Side-chain substitutions in a minibinder directed at a Spirochaetota thioredoxin

Target thioredoxin: MAEIIHTTDSNFESDVSDSDKLVIVDLWAEWCGPCKMIEPIIEDIANQYEDKIKILKLDVDANQETPIKYGVMNIPTLLFFKNGKEVNRVIGAYPKNHLMKIVEEHL

Starting 66-residue minibinder: GPEEFFRILERVASSPLFRGSSSARFAKNRVELAKNAKSEKERRELLRLFYETQGKDYERLGRKIQ

Computed backbone of the complex, before any changes:
């Protein structure tokens, strides 16, 4: 299963840039029902793409600086990073096949 | 409907209960987007999309203000 890390505002920039892999950032909050609904989909993707991806989870109630910096105004949002740079984003909850297509476009 | 949901967003955006939270911050953004829509048709479509993505969450949060 791919590495899953609970990141923070202070660790975010190093966590997205410390790897050659596609980094997928799941921005979530406890009050967000759809965020919880996509959690098993994120786990399935972690299982399928193992050593090819890295997953970060960011709680936007505990960490408000990163959402502001990246202009994230809706959750769930997935940010996709390669080599420390954002290469795509998905706003809202989507089926696994939709997310897998985007993952494969950026591997 | 869309007007009822808009009022829930407004209440969450301005409630002291949620002040400083991501839910209030995102609700305020959604209220501003709806207010700045260029037509009533666009405004209703935006509110429908916001409801499809997060409507149940905001209904639950709105009940806590009561």
């Amino acid at each position: 299963m791919a590495e899953i890390i609970h990141t923070t505002d202070s660790n975010f920039e190093s966590d997205v840039s410390d790897s050659d892999k596609l980094v997928i950032v799941d921005l979530w909050a406890e009050w967000c029902g759809p965020c919880k609904m996509i959690e098993p989909i994120i786990e399935d993707i972690a299982n399928q793409y193992e050593d090819k991806i890295k997953i970060l989870k960011l709680d936007v109630d505990a960490n408000q600086e990163t959402p502001i910096k990246y202009g994230v105004m809706n959750i769930p949002t997935l940010l996709f990073f390669k080599n420390g740079k954002e290469v795509n984003r998905v706003i809202g909850a989507y089926p696994k096949n939709h997310l897998m297509k985007i993952v494969e476009e950026h591997l | 409907g869309p007007e009822e949901f808009f009022r829930i967003l407004e209440r969450v955006a301005s409630s002291p209960l949620f002040r400083g939270s991501s839910s209030a911050r995102f609700a305020k953004n959604r209220v501003e987007l709806a207010k700045n829509a260029k037509s009533e048709k666009e405004r209703r479509e935006l509110l429908r999309l916001f409801y499809e993505t997060q409507g149940k969450d905001y209904e639950r949060l709105g009940r806590k203000i009561q």

The site on the target comprised Trp31, Cys32, Gly33 and Pro34, a patch around Val60, Asp61 and Gln64, and a loop bearing Met73, Asn74 and Ile75. The binder met it mainly with its second helix, including Ser22, Phe26 and Arg30, and its third, including Gln54, Asp57 and Tyr58. All structures and effects were computed, and none was measured experimentally. Substitutions were made in the binder, each mutant deriving from the current lead, initially the starting design.

According to the prediction, R25K, F26H and N29S together made the binder much worse at holding the target. No reliable complex was obtained. In the starting design, Phe26 had rested against target Trp31, Val60, Met73 and Ile75, Asn29 had touched Met73, and Arg25 had only grazed the site. Placing a polar histidine in that hydrophobic patch was a plausible cause, although the three effects could not be separated.

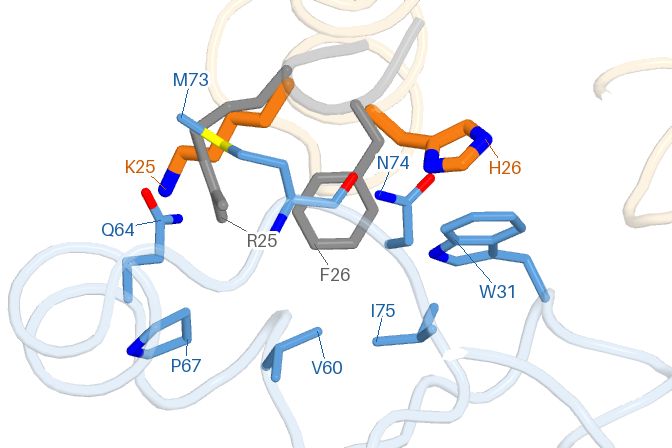
F26H and R25K overlaid on the earlier pose near target Trp31, Val60, Met73 and Ile75, with old side chains gray, new ones orange and target residues blue. The close-ups each come from a single predicted structure, whose polar contacts are dashed; the discussion ignores those that don't recur across predictions.

For predicted binding, the combination of S23A, L49Y and T53I was beneficial. Ala23 lay against target Trp31, as the serine had. Tyr49 brushed target Ile91, whereas the leucine had made no consistent contact. Ile53 packed against target Asn74, replacing the threonine's marginal contact with Pro34, and binder Gln54 gained packing with target Ile75. Closer nonpolar contact along this loop may have helped, but no single substitution could be credited. This mutant became the current lead.

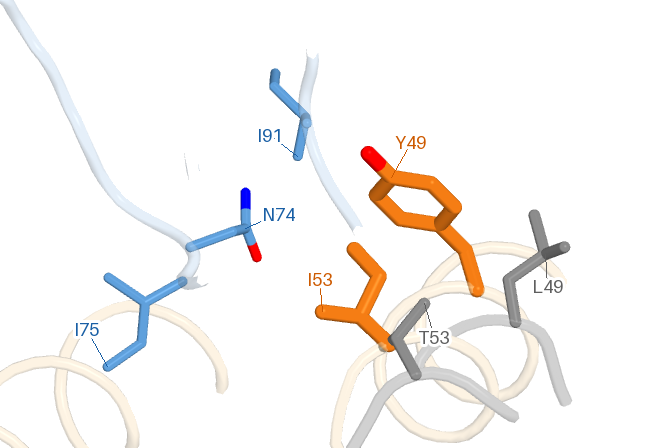
T53I and L49Y with target Asn74, Ile75 and Ile91.

The Y58M mutant was predicted to be a far worse binder than the current lead. Met58 still touched target Trp31, but binder Gln54 lost its packing with target Ile75. A flexible methionine may have supported the tryptophan and the neighboring binder residues less well than a rigid aromatic ring.

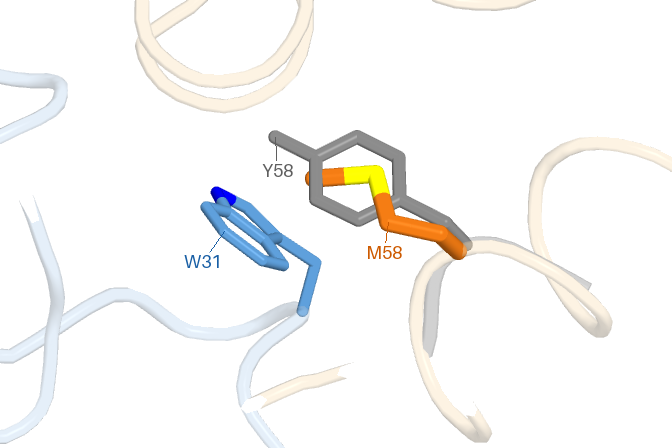
Y58M beside target Trp31.

Given S22A, I53T and L61Q, the next mutant was expected to fall far short of the current lead, and it could not be placed on the target with confidence. Ser22 had hydrogen-bonded to target Trp31 and Asp61, Ile53 had packed against Asn74, and Leu61 against Trp31. The substitutions removed a bonding hydroxyl and made two hydrophobic positions more polar. Threonine at position 53 had been compatible with the starting complex, which cast more suspicion on the other two changes.

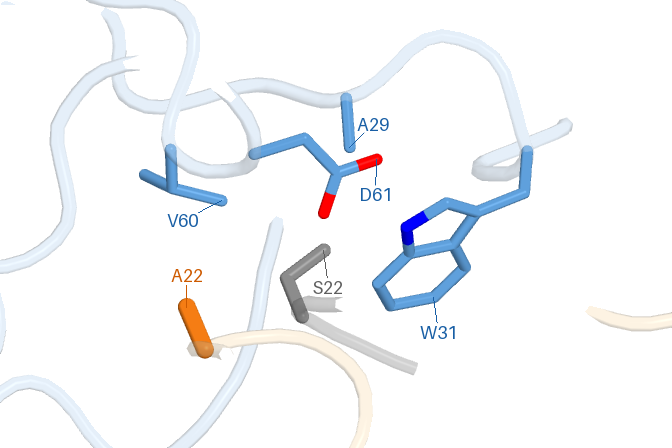
S22A with target Ala29, Trp31, Val60 and Asp61.

The A23M mutant was modelled as much the weaker binder relative to the current lead. Methionine contacted target Trp31 just as alanine had, so the contacts did not explain the loss. Since both serine and alanine had been accommodated, space beside the tryptophan may have been limited.

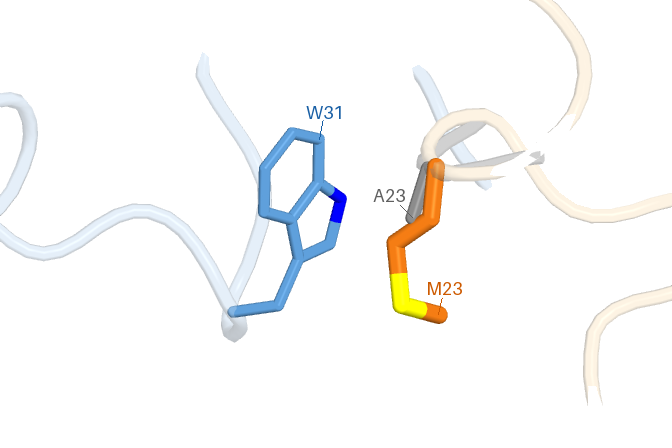
A23M beside target Trp31.

With R30H, predicted binding improved. His30, on the second helix, preserved the arginine's hydrogen bond to target Asn74, and binder Leu33 gained contact with target Met73. The shorter, less flexible side chain may have supplied the same bond while letting the helix settle against the loop. R30H was carried into the current lead.

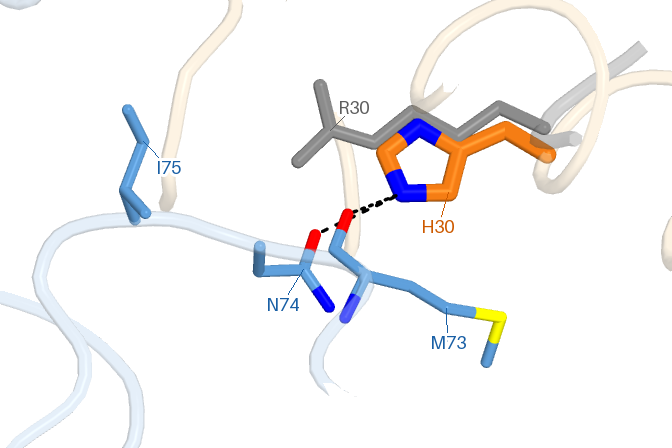
R30H with target Met73, Asn74 and Ile75.

S22F was predicted to leave the binder much less able to hold the target. Phe22 kept the backbone hydrogen bond to target Asp61 and reached Gln64, Pro67 and Ile68, but lacked the serine's side-chain bonds to Trp31 and Asp61. Binder Arg25 lost the hydrogen bond to the target Val60 backbone and the packing against Gln64 that it made in the current lead, and binder Phe26 exchanged target Val60 for Asn74. The added hydrophobic surface apparently did not compensate for disturbing a compact polar anchor.

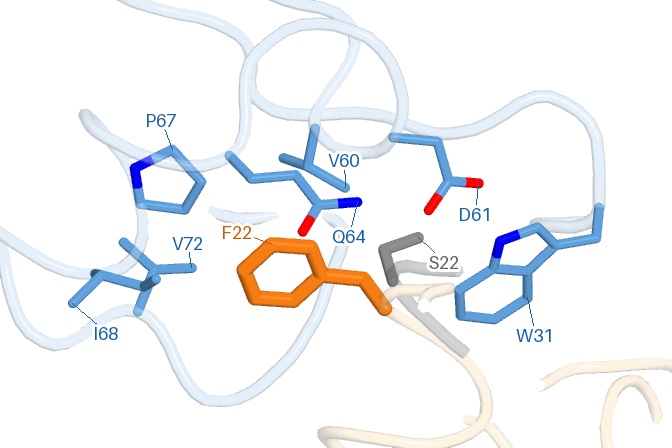
S22F with target Trp31, Val60, Asp61, Gln64, Pro67 and Ile68.

Q54N was beneficial for computed binding. Like the glutamine, Asn54 packed against target Trp31 and hydrogen-bonded to the backbone of Ile75, though it no longer packed against Ile75. The gain was therefore not explained by added contacts; an amide shorter by one methylene may have made the same bond with less strain or less loss of freedom. The mutant became the current lead.

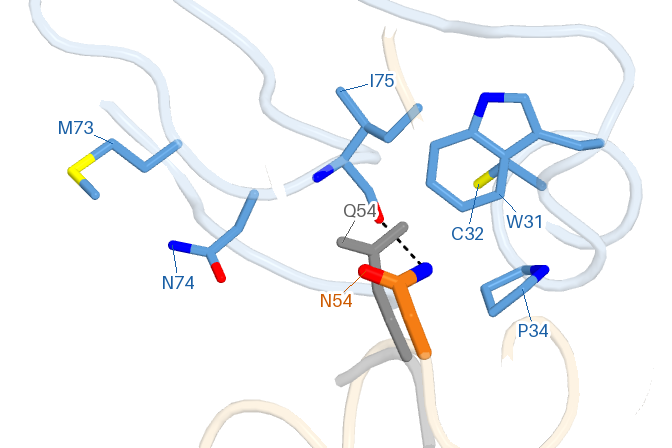
Q54N with target Trp31, Cys32, Pro34 and Ile75.

The mutant combining F26A, I53A and D57Y was, by prediction, a far worse binder than the current lead, with no dependable binding geometry. The alanines removed the ring that had covered the target's hydrophobic patch and most of the side chain that had met target Asn74. Tyrosine replaced an aspartate that had fitted against target Trp31 and Cys32 and bonded to the Gly33 backbone. Any of these changes could have contributed.

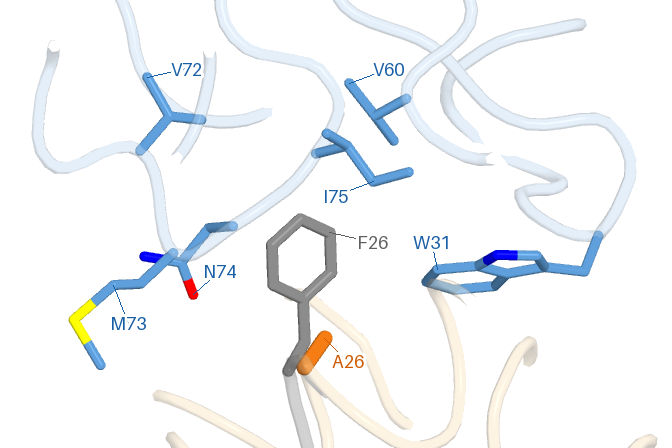
F26A overlaid on the earlier pose, with target Trp31, Val60, Met73 and Ile75.

With N29K, R60Y and L61M, the binder was expected to fall well below the current lead. The model gave no convincing complex. Previously, Asn29 had touched target Met73, Arg60 had hydrogen-bonded to the Trp31 backbone, and Leu61 had packed against that tryptophan. Loss of the arginine's bond or a charge introduced beside the methionine could have been responsible, but neither was tested alone.

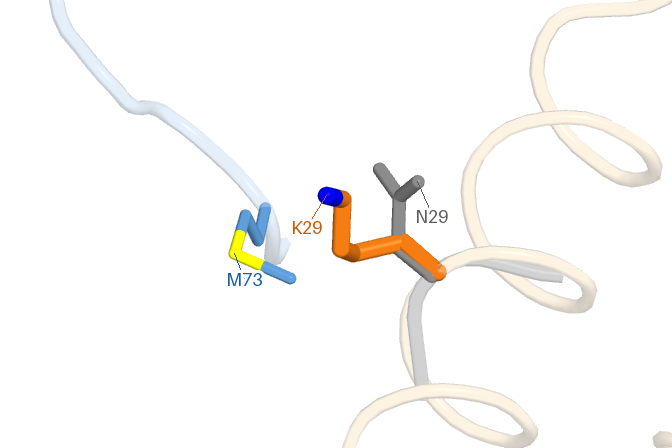
N29K overlaid on the earlier pose beside target Met73.

Introducing S21R, S22G and F26K into the current lead gave a much weaker predicted binder, whose position on the target remained uncertain. Ser21 had been only loosely in contact with target Asp61. Glycine, however, removed the Ser22 hydroxyl and would tend to destabilize the helix, while lysine brought a charge to the nonpolar surface that Phe26 had covered. Both were plausible causes, without being distinguishable.

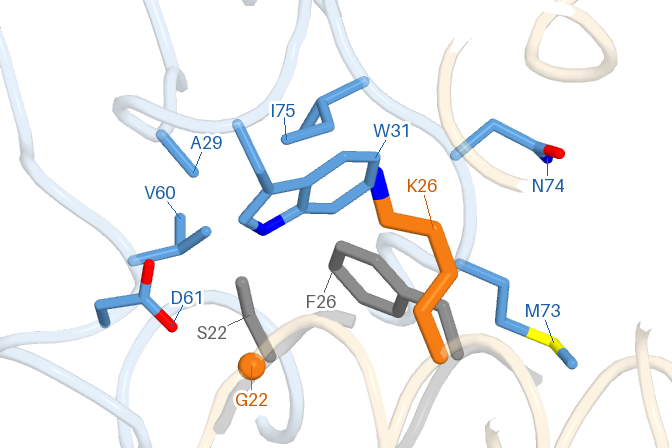
F26K and S22G overlaid on the earlier pose, with target Trp31, Val60, Asp61, Met73 and Ile75.

With Y58R, predicted binding deteriorated sharply, and no trustworthy complex emerged. Tyr58 had packed against target Trp31. Arginine can stack on tryptophan, but here it evidently did not replace the tyrosine. Together with Y58M, this suggested a preference for an aromatic ring over a long, flexible chain, whether charged or neutral.

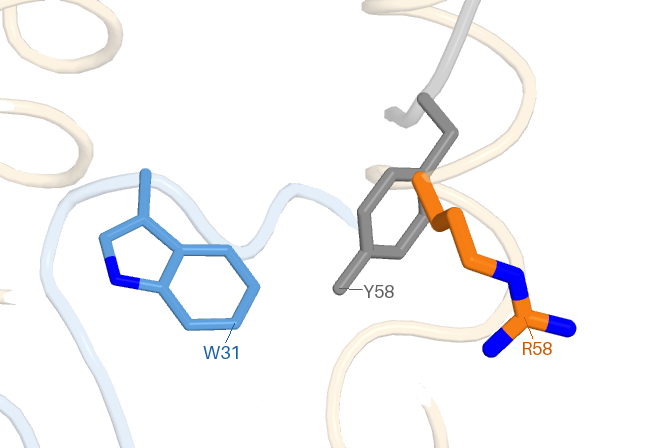
Y58R beside target Trp31.

According to the model, N54H greatly weakened the binder's hold on the target. His54 retained the contact with target Trp31 and the bond to the Ile75 backbone, and added packing against Cys32 and Ile75. Binder Arg25 also gained a hydrogen bond to target Gln64. However, binder Ser22 lost packing with target Asp61, and binder Leu33 lost Met73. The ring may have been too bulky and shifted the binder, consistent with the earlier preference for asparagine over glutamine.

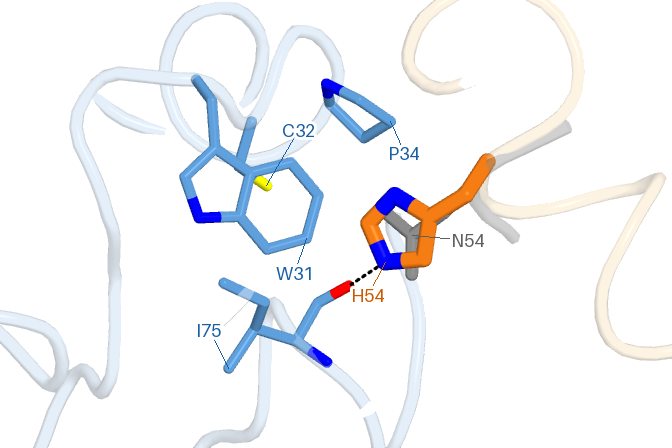
N54H with target Trp31, Cys32, Pro34 and Ile75.

S22Y was strongly detrimental to predicted binding. As with phenylalanine, the ring lay against target Val60, Gln64, Pro67 and Ile68 and the backbone bond to Asp61 survived, but the side-chain bonds to Trp31 and Asp61 did not. Binder Arg25 again lost target Val60 and Gln64, and binder Phe26 traded Val60 for Asn74. The tyrosine hydroxyl was presumably too far from the backbone to stand in for that of serine.

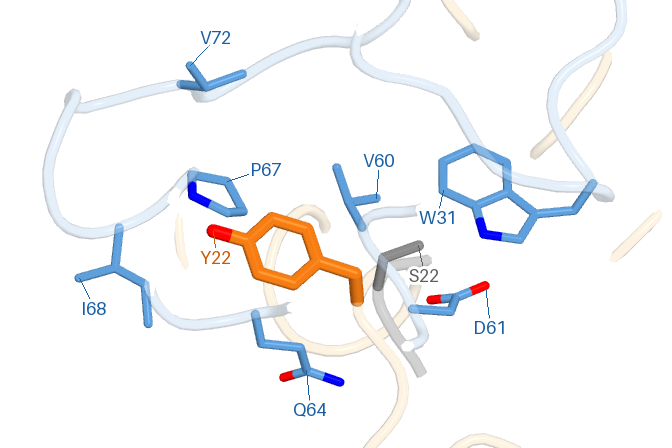
S22Y with target Trp31, Val60, Asp61, Gln64, Pro67 and Ile68.

The single D57Y mutant was computed to be a far worse binder than the current lead and had no well-defined placement. Asp57 had sat against target Trp31 and Cys32 and hydrogen-bonded to the backbone of Gly33. A small carboxylate suits the exposed backbone amides at the start of a helix, and a bulky tyrosine probably could not reproduce that fit. This substitution was thus sufficient for a large predicted loss, without the alanines that had accompanied it earlier.

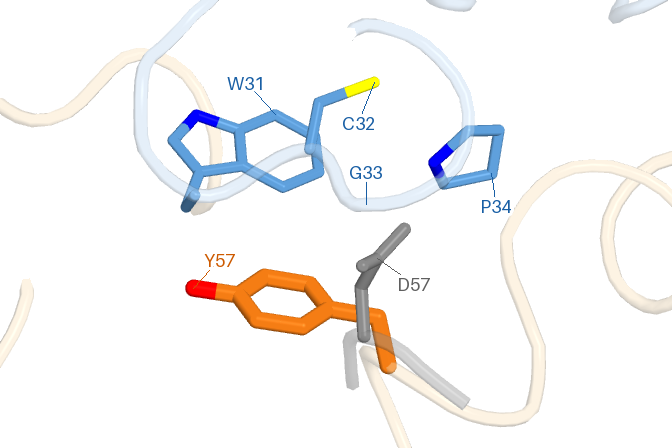
D57Y with target Trp31, Cys32, Gly33 and Pro34.

Given S22L, the mutant was expected to trail the current lead by a wide margin. Leu22 packed against target Val60, Gln64 and Pro67 but lost all of the serine's hydrogen bonds, including the backbone bond to Asp61. Binder Arg25 lost target Val60 and Gln64, and binder Phe26 left Val60 for Val72 and Asn74. An aliphatic side chain therefore seemed to disturb this region much as the aromatic ones had.

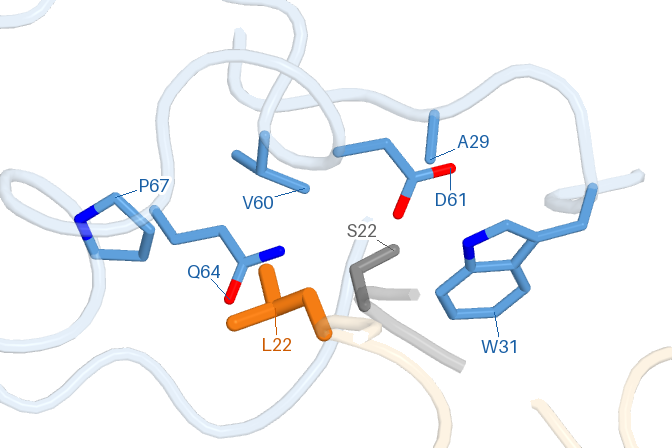
S22L with target Trp31, Val60, Asp61, Gln64 and Pro67.

The best design overall carried S23A, R30H, L49Y, T53I and Q54N. It was predicted to bind far better than the starting design, and its interface was modelled with confidence.

Final sequence: GPEEFFRILERVASSPLFRGSSAARFAKNHVELAKNAKSEKERRELLRYFYEINGKDYERLGRKIQ

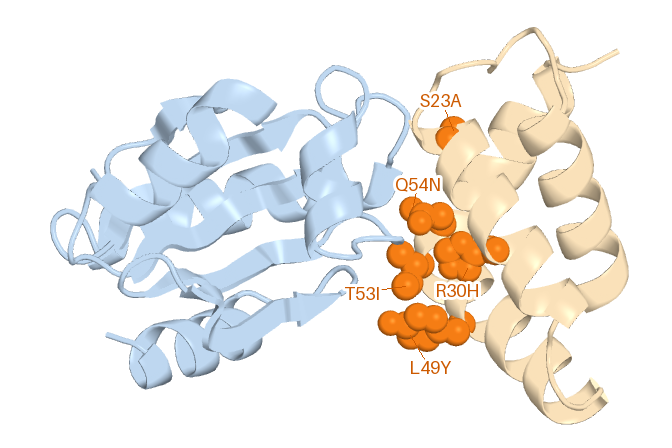
The final complex, with the target pale blue, the binder pale orange and side chains that differ from the start as orange spheres.

Overall, the predictions favored a binder that surrounded target Trp31 with a small residue at position 23, an aromatic ring at 58, and the packing of Phe26 and Leu61. Phe26 also covered target Val60, Met73 and Ile75, although it and Leu61 were changed only in combinations. Short polar side chains were preferred at the anchoring positions: Ser22 for target Trp31 and Asp61, Asn54 for the Ile75 backbone, and Asp57 for the Gly33 backbone. Histidine at 30 was favored over arginine opposite target Asn74, with Ile53 packing alongside, while binder Arg25 and Arg60 supplied further bonds to the target backbone. The changes to avoid, by these predictions, were added bulk at positions 22, 23, 54 and 57 and flexible replacements for Tyr58, even where the new side chain touched more of the target.